# Reshaping a minibinder for an SRPBCC family protein

The target, an SRPBCC family protein from Sulfolobaceae: MIEFRVSREIKNPEAVWKVASDVVSIPKYWKGISRLDVQKVGDHYEGKVRFAFPSTSYVRIFVDDDNKIMKIEFTKGIIKGFNEVGVKESEIYSFWKVSESIILKPFEKRNFEHFKLGAEHALERIIESVNV

The starting 75-residue minibinder: NKEKIINLVKEGLLKIMSGEDLTEEEAKAVAEFFKKHPEAYDEWYEEFSEIRKKVDDPKEIDPDVVLKFVKRYYN

Co-folded model of the target and the binder:
């Protein structure tokens, strides 16, 4: 089980949320995601995510504008769980909780560090896009 | 049976790349493959990340390319 929370301080939560919640732009900020093929289905998005690591997962994405929370659920594939991205008054956070298949178990410690660093960089890229 | 194991690893890797569920046998075979050949994990990442960018559907990846990759480690 890989579980962690990363966060960064922000000054403009409305502007940050607008960038963070743009589903089409997710691969621009989350470089561990090389491609996202989703369609809106009712009140959420469904489809497939292609990781930079050569695996594909099925995904559902829920965007709650009232609470400024986006939940990216990985529903099928060798990585399952979620990444929750939230914007508060003075911070943006990413909370990951994912299980890995037996295939990835020997690499779990390395994968934890890669996911955590990737999430930190994604938050930084989101913030930089607002500040420039 | 070496040939059976090679085919289980090949099928497992194809399913990982396409997002399909692996059988228990395929998952065990791939797990053992990467455990025995840790360098294959990084080589697979490097070689197939570029290949996957060039296809609209991961199922278009030639199974023989994956088979040749796996056979590299079974001499």
């Amino acid at each position: 089980m890989i579980e962690f929370r990363v966060s960064r301080e922000i000054k403009n939560p409305e502007a940050v949320w607008k960038v963070a919640s743009d589903v089409v732009s997710i691969p621009k900020y989350w470089k561990g995601i090389s491609r996202l093929d989703v369609q809106k289905v009712g009140d959420h998005y469904e489809g497939k995510v292609r990781f930079a690591f050569p695996s594909t997962s099925y995904v559902r994405i829920f965007v709650d504008d009232d609470n400024k929370i986006m939940k990216i659920e990985f529903t099928k594939g060798i990585i399952k769980g979620f990444n929750e991205v939230g914007v508060k008054e003075s911070e943006i956070y990413s909370f990951w909780k994912v299980s890995e298949s037996i295939i990835l178990k020997p690499f779990e410690k390395r994968n934890f560090e890669h996911f955590k660093l990737g999430a930190e960089h994604a938050l930084e890229r989101i913030i930089e896009s607002v500040n420039v | 049976n070496k040939e059976k194991i090679i085919n289980l690893v090949k099928e497992g890797l194809l399913k990982i790349m396409s997002g399909e569920d692996l059988t228990e046998e395929e998952a065990k075979a791939v797990a053992e493959f990467f455990k025995k050949h840790p360098e294959a994990y990084d080589e697979w990442y490097e070689e197939f990340s570029e290949i996957r960018k060039k296809v609209d559907d991961p199922k278009e990846i030639d199974p023989d390319v994956v088979l040749k990759f796996v056979k590299r480690y079974y001499n």

The target site had a hydrophobic middle, formed by Phe53, Pro54, Ile78, Ile102, Ile103, Leu104 and Phe107. Around it lay polar strand residues such as Ser55 and Thr56, and the positive side chains of Arg35, Arg50, Lys76 and Arg110. The binder met this surface with three helices and adjoining loops.

All structures and binding effects here were predicted by computation, and none was measured in an experiment. Each mutant was made from the best design so far, called the baseline, and compared with it.

## 1. Ile16Lys/Tyr41Leu

Binder Ile16, in helix 1, lay against target Ser55, Ile78 and Ile103 and shared a backbone hydrogen bond with Thr56. Binder Tyr41, in helix 3, touched target Phe53, Leu104, Phe107 and Arg110 and hydrogen-bonded to Asn111.

Predicted binding was sharply reduced, and the mutant was dropped. The model could no longer place the binder reliably. A charge among isoleucines and the loss of a broad aromatic surface could both have hurt, but their effects were not separated.

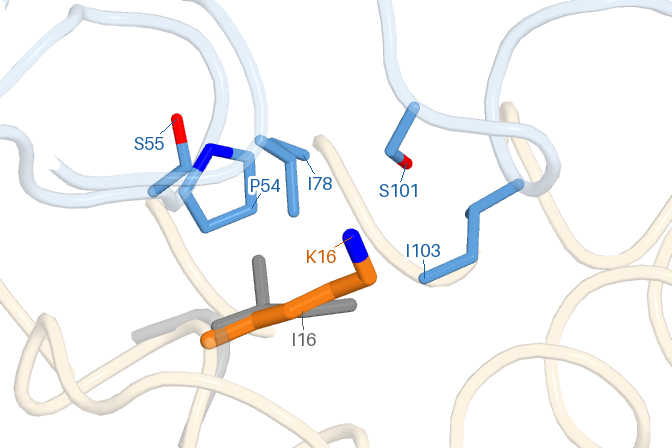
Ile16Lys laid onto the earlier pose near target Pro54, Ser55, Ile78 and Ile103, with the old side chain gray, the new one orange and target residues blue. Each close-up shows one of several predicted models, with close polar atoms joined by dashes; some don't hold up in repeat predictions, and the text doesn't count them.

## 2. Asp56Glu

Asp56, in the binder loop after helix 3, formed a salt bridge with target Arg35 and a backbone hydrogen bond to Arg50.

Predicted binding was essentially unchanged, so the baseline stayed. Glutamate made both contacts too, suggesting that the loop could accommodate a longer acid.

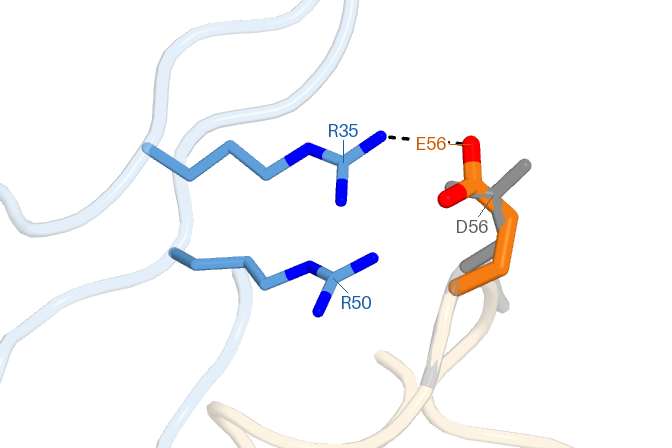
Asp56Glu with target Arg35 and Arg50.

## 3. Phe48Pro

Binder Phe48, within helix 3, rested on target Pro54.

The modelled interaction got much weaker, and the replacement was discarded. Proline made no consistent target contact, and binder Arg52, a turn along, lost its contacts with target Arg50. Proline lacks the backbone NH that helical hydrogen bonding needs, so it probably disturbed the helix besides removing the aromatic ring.

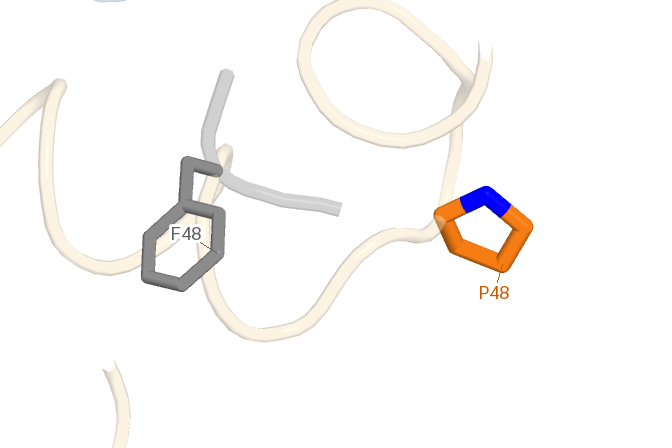
Phe48Pro, with the old binder laid onto the new pose and no target residue near enough to draw.

## 4. Ala27Glu

Ala27, in binder helix 2, only grazed target Ile102 and Ile103.

This replacement was predicted to boost binding and entered the baseline. Glu27 packed against both isoleucines and hydrogen-bonded to target Ser101, although binder Ile16 lost contact with Ile103. Glutamate likely suited the spot because its carbon stem could cover hydrophobic surface while its tip reached a polar partner.

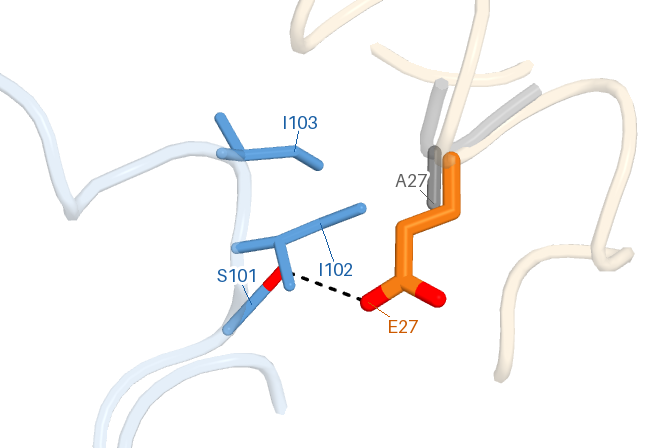
Ala27Glu with target Ser101, Ile102 and Ile103.

## 5. Asp21Glu/Tyr45Phe

Binder loop residue Asp21 leaned on target Lys76, while Tyr45 in helix 3 covered target Ala52, Phe53 and Pro54.

The pair left predicted binding about the same and was not kept. Glu21 only skimmed the target, but Phe45 retained the tyrosine's packing. The ring therefore seemed to supply those contacts without help from the hydroxyl.

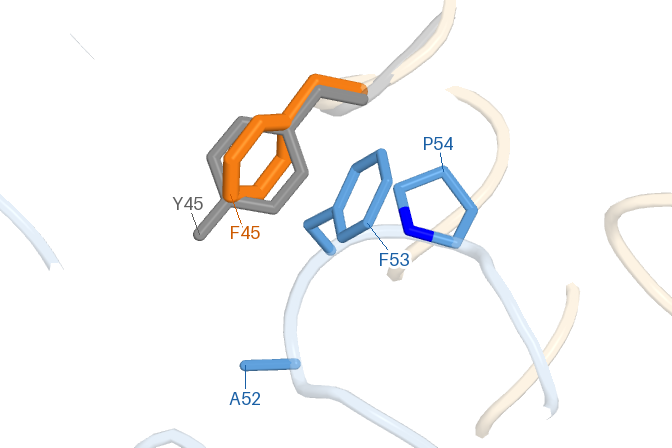
Tyr45Phe with target Ala52, Phe53 and Pro54.

## 6. Leu22Ile/Phe48Glu

Leu22, in a binder loop, brushed target Ile103, and binder Phe48 sat against target Pro54.

By the model, this mutant was less likely to bind, and it was set aside. Ile22 remained peripheral and Glu48 still reached Pro54. However, binder Met17 and Arg52 lost their packing on that proline, and binder Trp44 came away from target Phe53. A charge in this hydrophobic cluster was the likelier culprit, though neither replacement was tested alone.

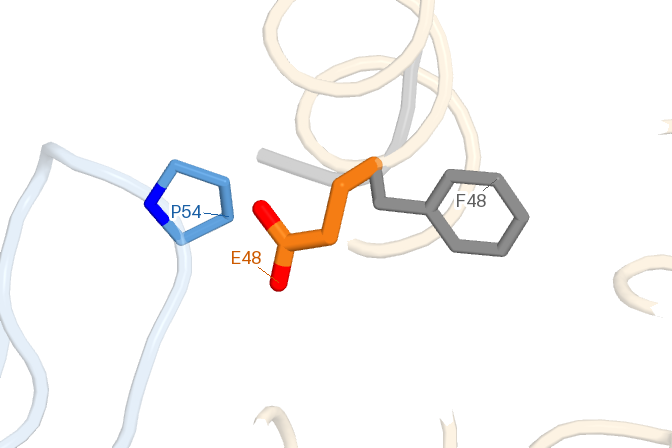
Phe48Glu with target Pro54.

## 7. Pro38Lys

Pro38, early in binder helix 3, made only glancing contact with target Phe107.

The modelled interaction was about as strong as before, and proline stayed. Lys38 merely brushed target Pro106 and Phe107, and binder Tyr41 lost its hydrogen bond to target Asn111. Position 38 was probably too peripheral to contribute much.

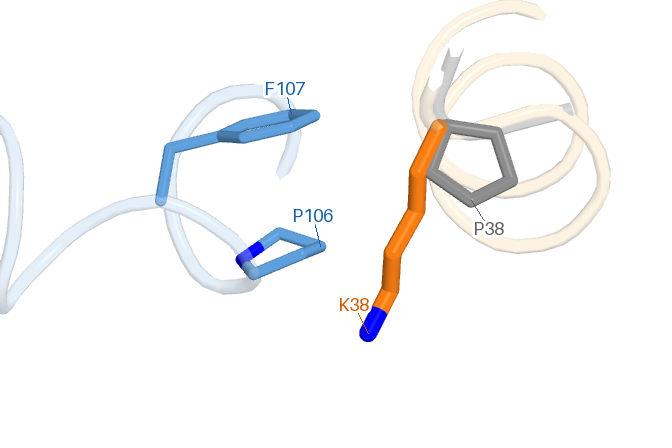
Pro38Lys with target Pro106 and Phe107.

## 8. Ser18Ala

Binder Ser18, in helix 1, was just within reach of target Lys48 and Thr56.

Predicted binding held steady, and so did the baseline. Alanine made the same faint contacts, while binder Asp21 stopped packing against target Lys76. The serine hydroxyl apparently added little.

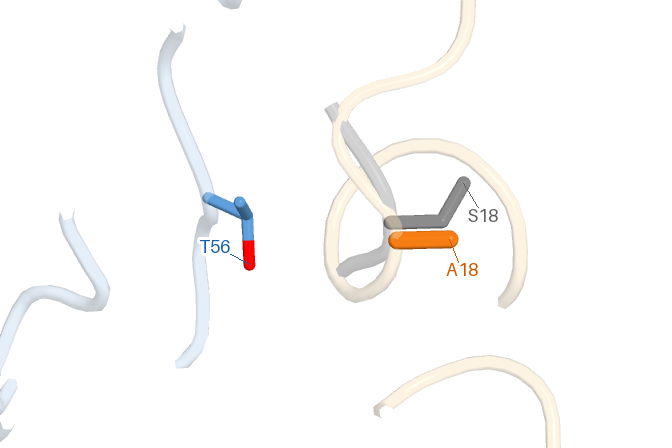
Ser18Ala with target Thr56.

## 9. Trp44Tyr

Trp44, in binder helix 3, lay over target Phe53 and Pro54.

Predicted binding was improved, and Tyr44 joined Glu27 in the baseline. Tyrosine preserved the packing and added a hydrogen bond to the backbone of Pro54. That bond plausibly explained the gain, which came even though binder Glu27 lost its bond to target Ser101 and binder Arg52 sat close to the like charge of target Arg50.

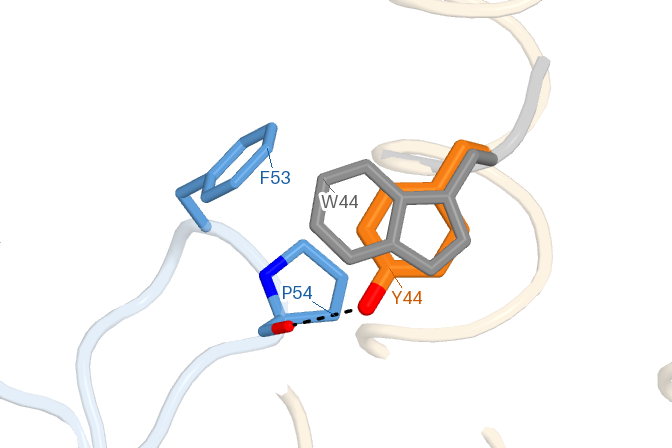
Trp44Tyr with target Phe53 and Pro54.

## 10. Asp21Gln/Phe34Met

In this baseline, binder Asp21 touched target Lys76 and formed a salt bridge with it. Phe34, in binder helix 2, contacted target Ile103 and Phe107.

The mutant was about as likely to bind, by the model, and was not adopted. Gln21 scarcely reached Lys76, and Met34 packed only against Phe107. The lost contacts seemed dispensable, at least in this combination.

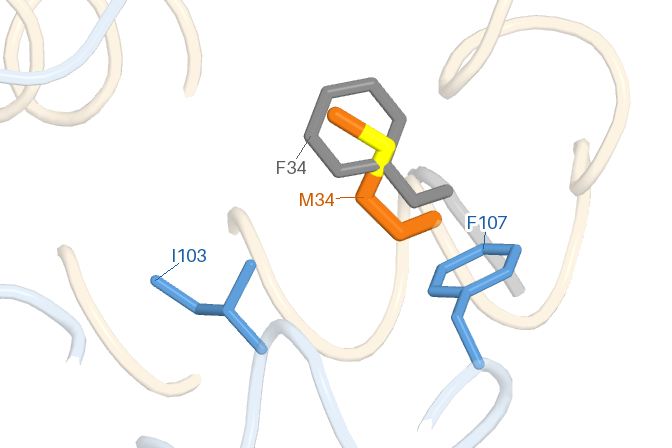
Phe34Met with target Ile103 and Phe107.

## 11. Met17Leu/Tyr41Arg

Binder Met17, in helix 1, touched target Pro54 and made a backbone hydrogen bond to Thr56. Binder Tyr41 spanned target Phe53, Leu104, Phe107, Arg110 and Asn111.

Predicted binding showed no clear change, and neither replacement was kept. Leu17 reproduced methionine's contacts. Arg41 still lay against both phenylalanines, but lost the other contacts and brought its positive charge near Arg110. New polar contacts may have compensated: binder Glu20 engaged target Tyr58 and Lys76, and binder Glu27 regained target Ser101.

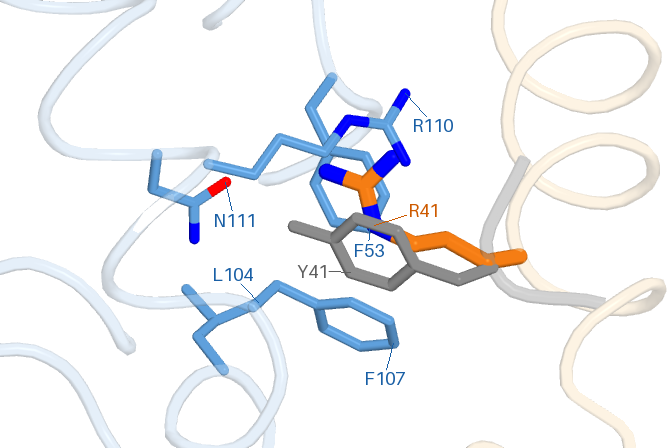
Tyr41Arg with target Phe53, Leu104, Phe107, Arg110 and Asn111.

## 12. Ile16Val/Arg52His

Binder Ile16 touched target Ser55 and Ile78 and bonded to the Thr56 backbone. Binder Arg52, in helix 3, lay against target Arg50, Pro54 and Ser55, with hydrogen bonds to Arg50, Thr56 and the backbones of Phe51 and Ser55.

The modelled interaction got stronger, and both replacements were carried forward. Val16 kept isoleucine's contacts. His52 gave up the bonds to Phe51 and Ser55 but kept the rest, without setting a like charge beside Arg50. Binder Ser49 gained a hydrogen bond to the target Ala52 backbone, binder Lys53 met target Ser34, and binder Asp56 lost its salt bridge. A mostly neutral histidine may have eased repulsion, but the credit could not be divided between the replacements.

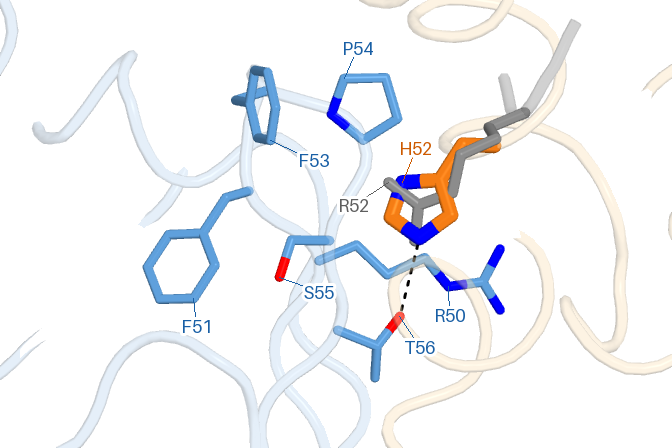
Arg52His with target Arg50, Phe51, Pro54, Ser55 and Thr56.

## 13. Asp56Tyr

Binder Asp56 now held only its backbone hydrogen bond to target Arg50.

Tyrosine made no appreciable difference to predicted binding, and aspartate remained. The bond survived, as might be expected of a contact that did not use the binder's side chain.

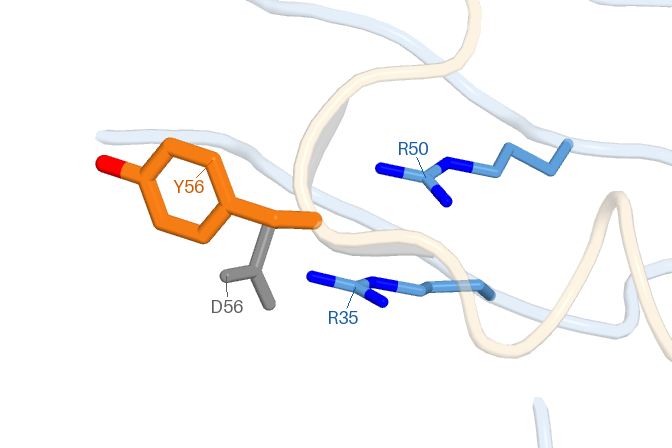
Asp56Tyr with target Arg35 and Arg50.

## 14. Phe34Val/Asp56Gln

Binder Phe34 rested against target Ile103 and Phe107, and the backbone of binder Asp56 bonded to target Arg50.

Predicted binding was effectively unchanged, so the baseline stood. Both new residues preserved those contacts. Binder Glu20 and Asp21 gained contacts around target Lys76, while binder Ser49 lost its hydrogen bond. A smaller hydrophobic residue appeared adequate at position 34.

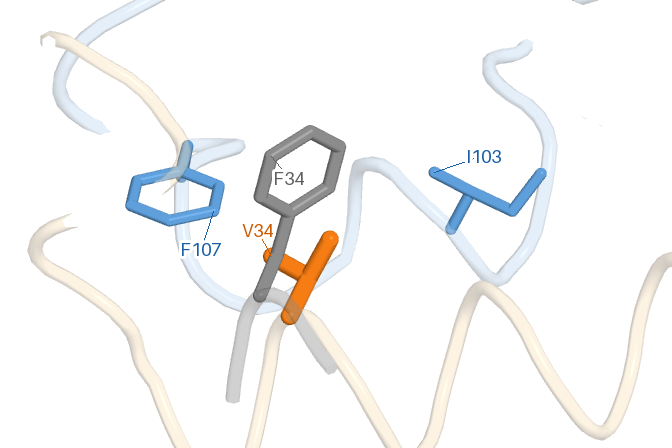
Phe34Val with target Ile103 and Phe107.

## 15. Phe34Tyr

This replacement added a hydroxyl to the binder ring that touched target Ile103 and Phe107.

The modelled interaction got neither clearly stronger nor weaker, and phenylalanine stayed. Tyr34 packed only against Phe107. Binder Glu27 also lost Ile103 and binder Ser49 lost its hydrogen bond, while binder Glu20 gained a salt bridge to target Lys76. These shifts may have been minor or may have cancelled out.

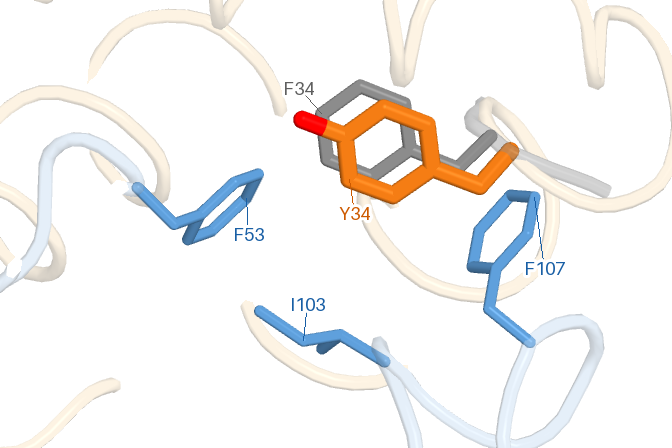
Phe34Tyr with target Phe53, Ile103 and Phe107.

## 16. Asp21Gln

By this point, binder Asp21 had only marginal contact with target Lys76.

Predicted binding stayed level, and the replacement was not retained. Gln21 was similarly detached, and binder Glu27 lost its bond to target Ser101. A negative charge at position 21 seemed unnecessary.

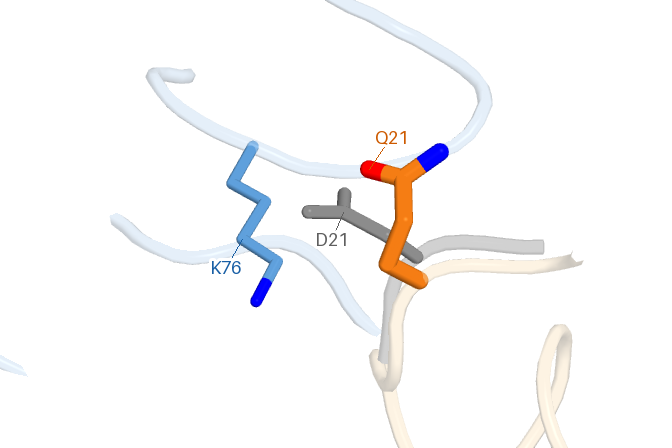
Asp21Gln with target Lys76.

## 17. Val30Ile

Val30, in binder helix 2, pressed against target Ile103.

By the model, the mutant was about equally likely to bind, and valine was kept. Ile30 touched the same residue, but neighboring binder Ala31 no longer did. The extra carbon may simply have redistributed the packing.

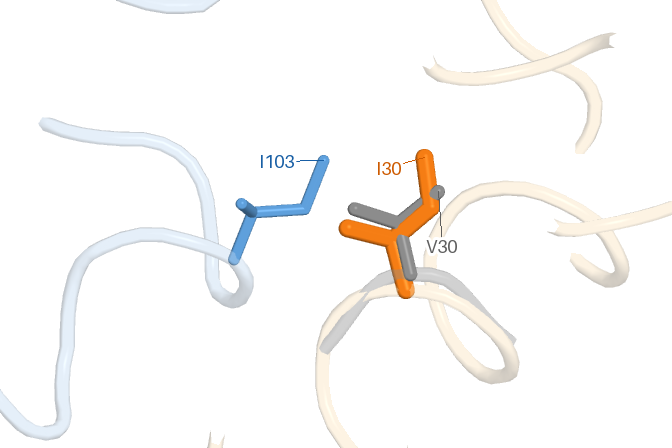
Val30Ile with target Ile103.

## The resulting design

The best design carried Ile16Val/Ala27Glu/Trp44Tyr/Arg52His. Its predicted binding was greatly improved over the start, and its interface was modelled with confidence.

Its sequence: NKEKIINLVKEGLLKVMSGEDLTEEEEKAVAEFFKKHPEAYDEYYEEFSEIHKKVDDPKEIDPDVVLKFVKRYYN

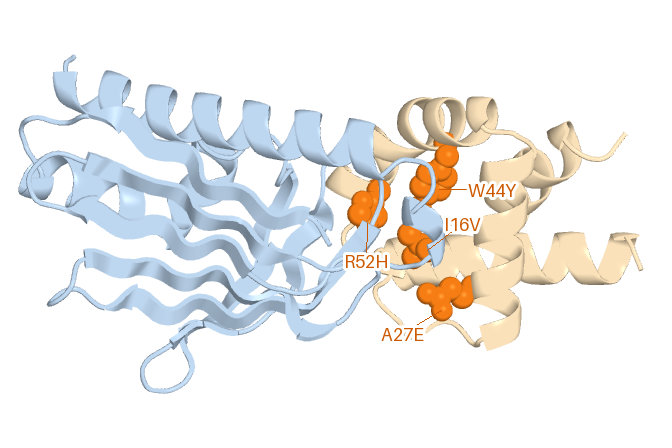
The final complex, with the target pale blue, the binder pale orange and side chains that differ from the start as orange spheres.

## What this target wants from a binder

The predictions favored an aromatic face on binder helix 3, with Tyr41, Tyr44, Tyr45 and Phe48 gathered around target Phe53 and Pro54. Position 44 did better with tyrosine, which added a hydrogen bond to the target backbone, than with tryptophan. In paired replacements, phenylalanine was tolerated at 45 and arginine at 41.

On binder helix 2, they favored glutamate at 27, long enough to cover target Ile102 and Ile103 and reach Ser101. Nonpolar residues at binder positions 30, 31 and 34 completed that patch, with latitude in size at 30 and 34. Near target Arg50, Ser55 and Thr56, the preferred combination was a compact hydrophobic valine at binder position 16 and histidine instead of arginine at 52.

The models argued against proline at binder position 48 and, less directly, against a charge at 48 or lysine at 16 combined with leucine at 41. The side chains tried at binder positions 18, 21, 38 and 56 offered no clear predicted gain.